The starting design was a nanobody against a HalOD1 output domain-containing protein from Halorientalis. All structures and binding outcomes described here were computed, not measured.

Target sequence: MNSDADDDSASTADQETTVHPIDWSRRDPISSAVVDAVVSKTGTDAVSLPPLEEVLDGDALNRLFTRETDTELSFEYAGLAVVVSTIDGVTVS

Starting design: DVQLVESGGGLVQPGGSLRLSCAASESIGSNNTMAWYRQGPGEQRELVAVIFTKSVTGYADSVKGRFTISRDNAKNMVYLLMSNLRPEDTAVYYCNRFGDSPWGQGTQVTVSS

Residues are numbered sequentially along each chain, not by an antibody scheme. In the binder's CDR2, F52 sat among target L56, A60, L61, L64 and L73, flanked by V50 on target L64 and V56 on target L73 and F75. Binder Y59 and D61 made backbone hydrogen bonds with target E72 and D70, respectively, and binder K64 formed a salt bridge with that same E72. On the target helix, binder T33 rested on A60, binder F98 covered A60, R63 and L64, and binder D100 paired with R63.

## Mutant 1: N31->G

Binder N31, in CDR1, only grazed target D57. Swapping it for glycine left predicted binding about the same, and the baseline stayed. Glycine kept the faint contact, so the amide probably contributed little.

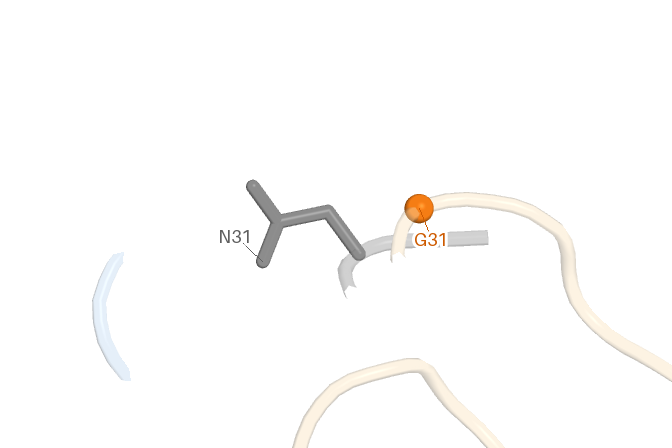
The N31->G site, with the old side chain gray and the new residue orange; target residues, blue in other close-ups, are too distant to be drawn. In every panel, a dashed line is a polar contact in that particular model; a bond that most other predictions lack is treated as absent in the text.

## Mutant 2: F98->L

In CDR3, F98 lay against target A60, R63 and L64, with a backbone hydrogen bond to R63. The leucine mutant was a better predicted binder and became the baseline. L98 retained only the A60 contact, and binder D100 lost its salt bridge to target R63. These losses do not explain the gain, though a compact, branched side chain may have fitted more easily beside the helix.

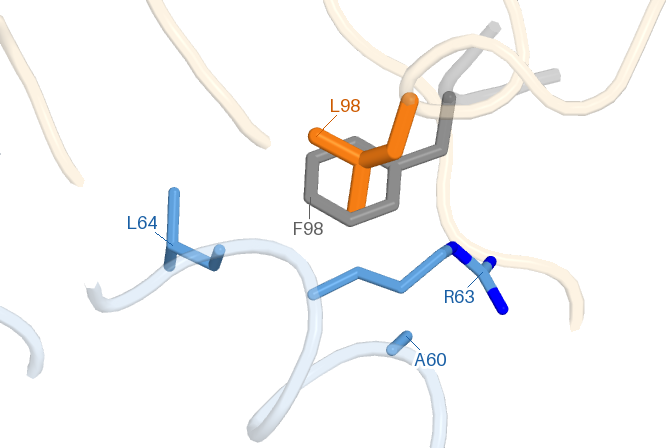
F98->L beside target A60, R63 and L64.

## Mutant 3: V56->W

V56 in CDR2 rested on the target's strand residues L73 and F75. Tryptophan here was expected to hurt badly and was not kept. W56 met target V55 and E76 instead, and the binder shifted. Its L47 and V50 picked up target L73 as its F52 lost that residue, and the salt bridge from binder K64 to target E72 broke. The indole was probably too large for the space valine had filled.

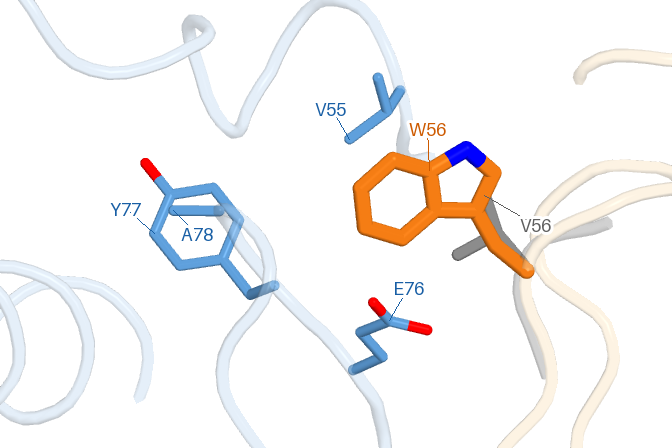
V56->W with target V55, E76, Y77 and A78, the old binder superimposed on the new pose.

## Mutant 4: T57->K

Binder T57, also in CDR2, brushed target E72, L73 and S74. Lysine was expected neither to help nor to hurt, so the baseline kept threonine. K57 touched the same residues just as lightly, and its charge apparently found no partner, even with target E72 nearby.

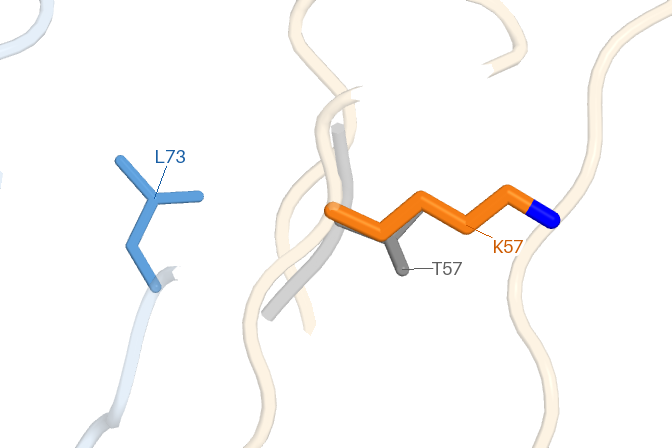
T57->K next to target L73.

## Mutant 5: S30->D

S30 in CDR1 had no lasting contact with the target. With aspartate, predicted binding was essentially unchanged, and the baseline stood. D30 did not engage the target either, which suggested that the added charge lay too far away to matter.

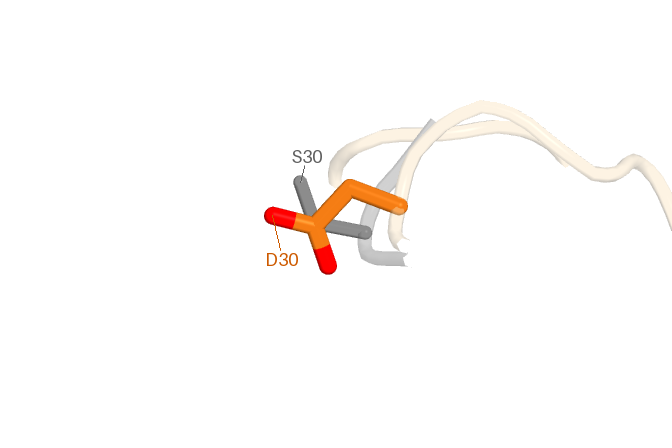
The S30->D site, with no target residue near enough to draw.

## Mutant 6: L98->M

The baseline's L98 leaned on target A60. Methionine made a poorer predicted binder, and leucine stayed. M98 settled against target L64 instead of A60. Hydrophobicity alone seemed insufficient here, and the longer, more flexible chain may have matched the helix surface less well.

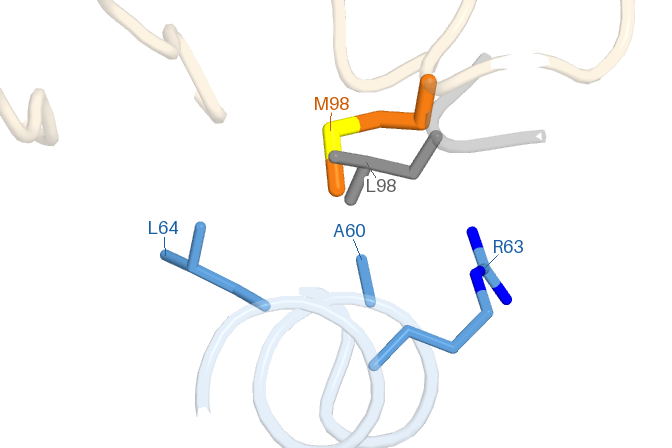
L98->M with target A60, R63 and L64.

## Mutant 7: Y59->F

In the baseline, Y59 of CDR2 made only glancing contact with target D70, T71 and E72. Removing its hydroxyl made no real difference to predicted binding, and the swap was not adopted. F59 skimmed the same residues, so the hydroxyl was probably doing little at the interface.

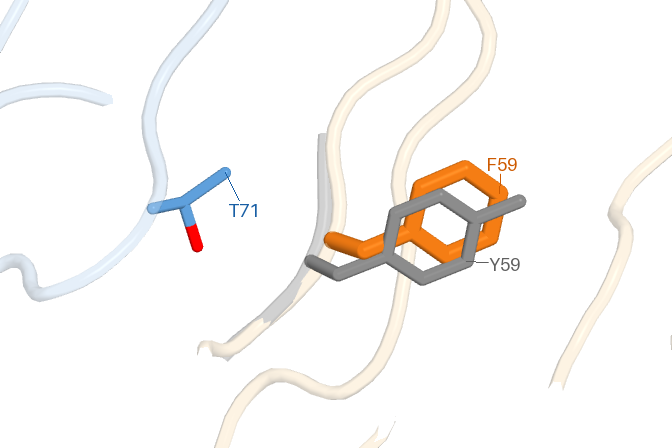
Y59->F near target T71.

## Mutant 8: T33->V

T33 in CDR1 sat against A60 of the target helix. Valine was expected to help, and it joined L98 in the baseline. V33 kept the A60 contact, with a methyl in place of a hydroxyl, which plausibly suited the nonpolar alanine. Elsewhere, binder V56 reached target L56, binder T57 gained a backbone hydrogen bond with target S74, and binder D100 regained its salt bridge to target R63, although binder V50 left target L64. Some of the benefit may therefore have been indirect.

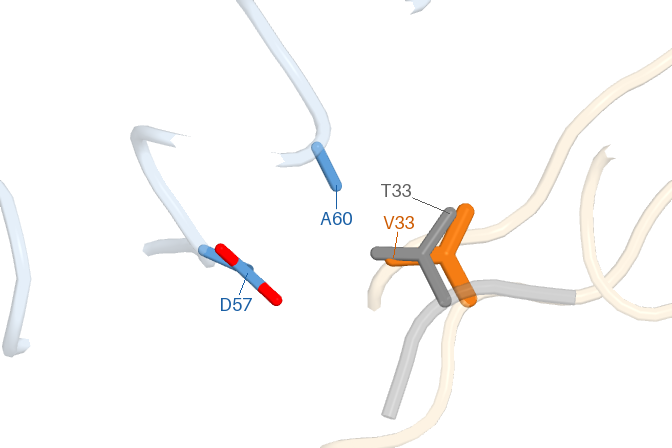
T33->V beside target D57 and A60.

## Mutant 9: T57->K

Binder T57 now shared a backbone hydrogen bond with target S74. In this setting the lysine mutant was neither a better nor a poorer predicted binder, and the baseline was unchanged. K57 preserved the bond, while binder L98 gained a backbone hydrogen bond to target R63. Lysine was likely tolerated because the link to target S74 ran through the main chain.

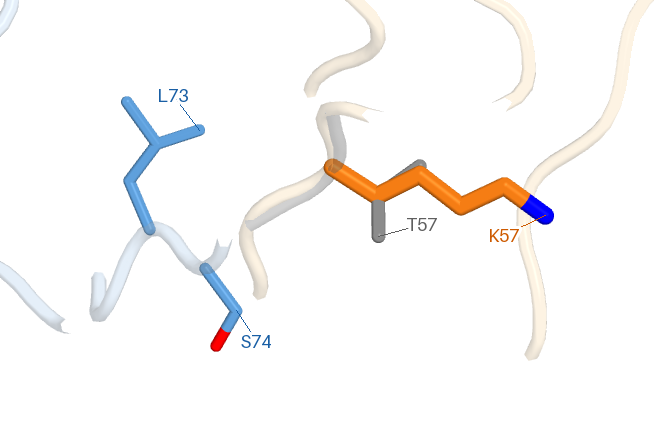
T57->K alongside target L73 and S74.

## Mutant 10: V56->L

By this point binder V56 nestled against target L56, L73 and F75. Leucine gave a far poorer predicted binder and was dropped. Of those partners it held only target L56, and the nanobody moved. Binder F52 came off target A60 and L64, the backbone bond to target S74 disappeared, and binder D61 approached the like charge of target E72. Together with the tryptophan result, this suggested a site with little room beyond valine.

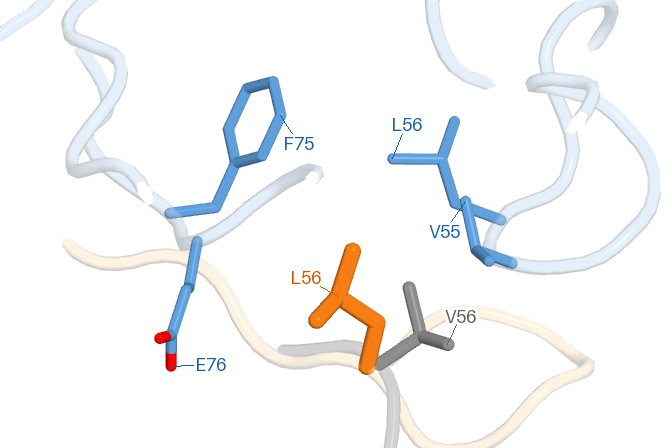
V56->L with target V55, L56, F75 and E76, the old binder overlaid on the new pose.

## Mutant 11: T53->G

T53 in CDR2 only just reached target V55. The swap to glycine was expected to hurt, so threonine remained. G53 had no stable contact, and binder V56 lost its hold on target L56. Glycine may have loosened the loop that positioned that valine.

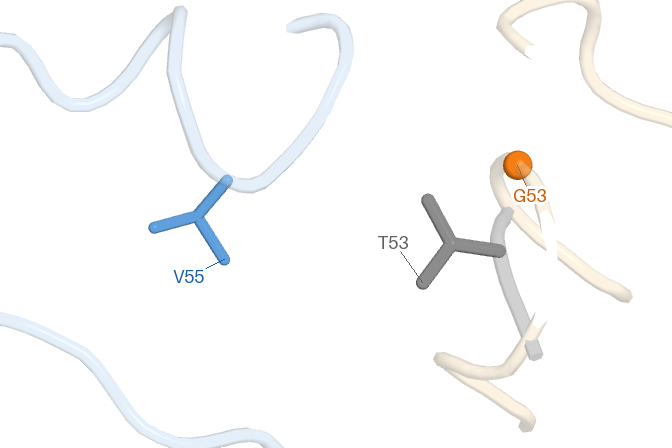
T53->G near target V55.

## Mutant 12: L98->D

In the current baseline, binder L98 touched target A60 and L64. The aspartate mutant was a poorer predicted binder and was set aside. D98 merely grazed target R63 and L64, forming no salt bridge. Binder F52 also lost target L64, and binder V56 lost target L73, despite some new contacts elsewhere. A carboxylate was probably costly beside this largely nonpolar patch.

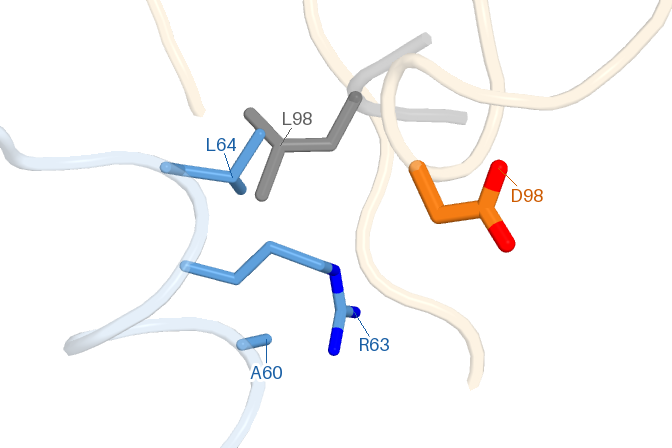
L98->D with target A60, R63 and L64.

## Mutant 13: V50->F

V50 in CDR2 lay at the fringe of target L64, T71 and L73. Phenylalanine was expected to hurt severely, and the baseline kept valine. F50 pressed against target L64, F65 and L73, while binder D61 came close to the similarly negative target E72. Crowding by the ring, or that repulsion, may have outweighed the added packing.

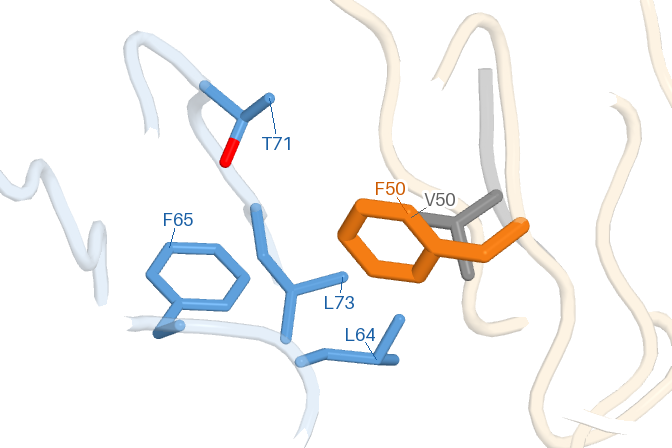
V50->F among target L64, F65, T71 and L73.

## Mutant 14: T57->Q

Binder T57 was still paired with target S74 through its backbone. Glutamine yielded a poorer predicted binder and was not carried forward. The bond survived and binder L47 and V50 gained target L64, but binder V56 slipped off target L56. That loss may have mattered, although the contacts do not show why glutamine caused it when lysine did not.

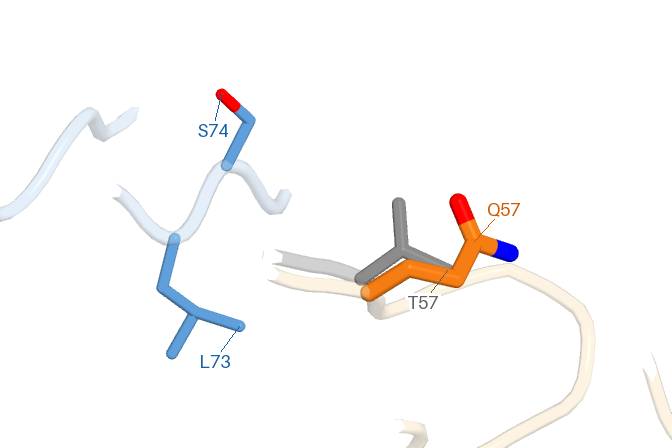
T57->Q alongside target L73 and S74.

## Mutant 15: G99->F

G99 in CDR3 made no consistent contact with the target. Adding a phenyl ring was expected to help, and this mutant became the baseline. F99 lay against target R63 and L64. Meanwhile, binder V33 and L98 stopped packing against target A60, and binder D100 lost its salt bridge to target R63. Covering the leucine and the arginine's long side chain with an aromatic ring probably more than repaid those losses.

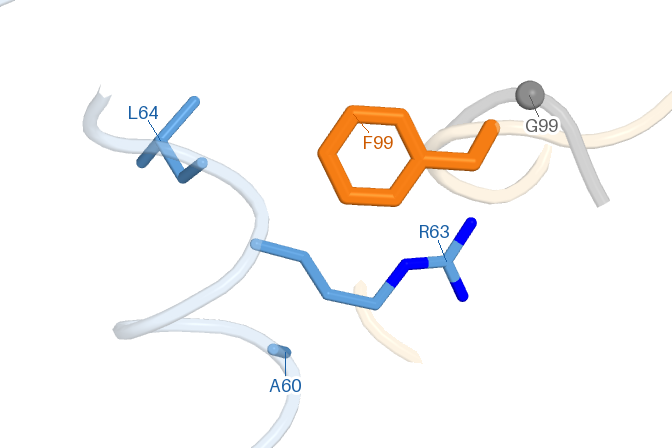
G99->F beside target A60, R63 and L64.

## Mutant 16: T53->S

Binder T53 was still in light contact with target V55. Serine left predicted binding about level, so the baseline held. S53 kept the same slight touch. Since glycine had been expected to hurt, a small side chain may have been enough to steady the loop, with threonine's methyl dispensable.

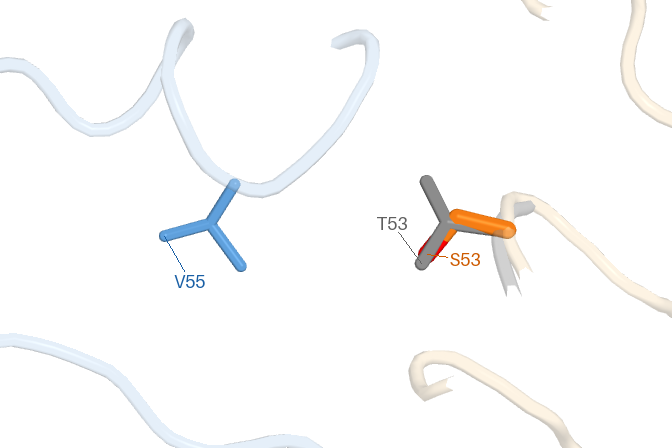
T53->S near target V55.

## The final design and what the predictions favor

The best design was T33->V/F98->L/G99->F, a far better predicted binder than the start, with a confidently modelled interface.

Final design: DVQLVESGGGLVQPGGSLRLSCAASESIGSNNVMAWYRQGPGEQRELVAVIFTKSVTGYADSVKGRFTISRDNAKNMVYLLMSNLRPEDTAVYYCNRLFDSPWGQGTQVTVSS

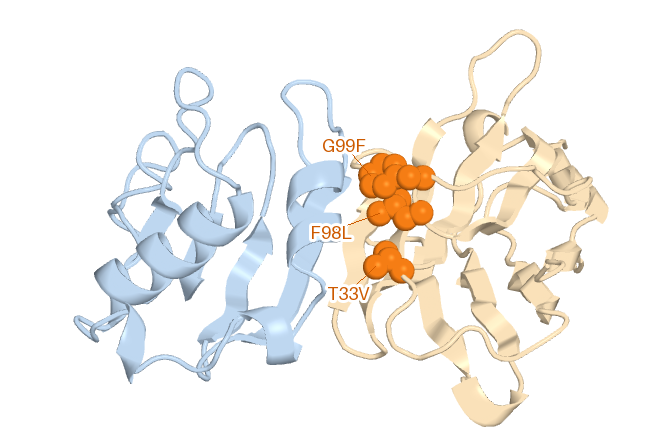
The whole final complex, with the target pale blue, the binder pale orange and the side chains changed by T33->V/F98->L/G99->F as orange spheres.

The predictions favor a binder that covers the hydrophobic surface between the target's helix and strand. In the final model, the aromatic F52 of the binder was central, touching target L56, D57, A60, L61, L64 and L73, and binder V56 fitted against target L56, L73 and F75. Binder T57, Y59 and D61 made backbone hydrogen bonds with target S74, E72 and D70, respectively. Binder L47 rested on target T71, and binder K64 supplied a positive charge for target E72. The roles of binder L47, F52, D61 and K64 rest on contacts alone, since none was swapped.

Facing the helix, the predictions favor valine at binder position 33, leucine rather than phenylalanine, methionine or aspartate at 98, and phenylalanine over glycine at 99. In CDR2 they favor a compact valine at 50 and 56, and threonine or serine at 53. The swaps tried at binder 30, 31 and 59 mattered little, as did lysine at 57. Glycine at 53 and glutamine at 57 are best avoided, and above all larger side chains at 50 or 56, which brought the steepest losses in predicted binding.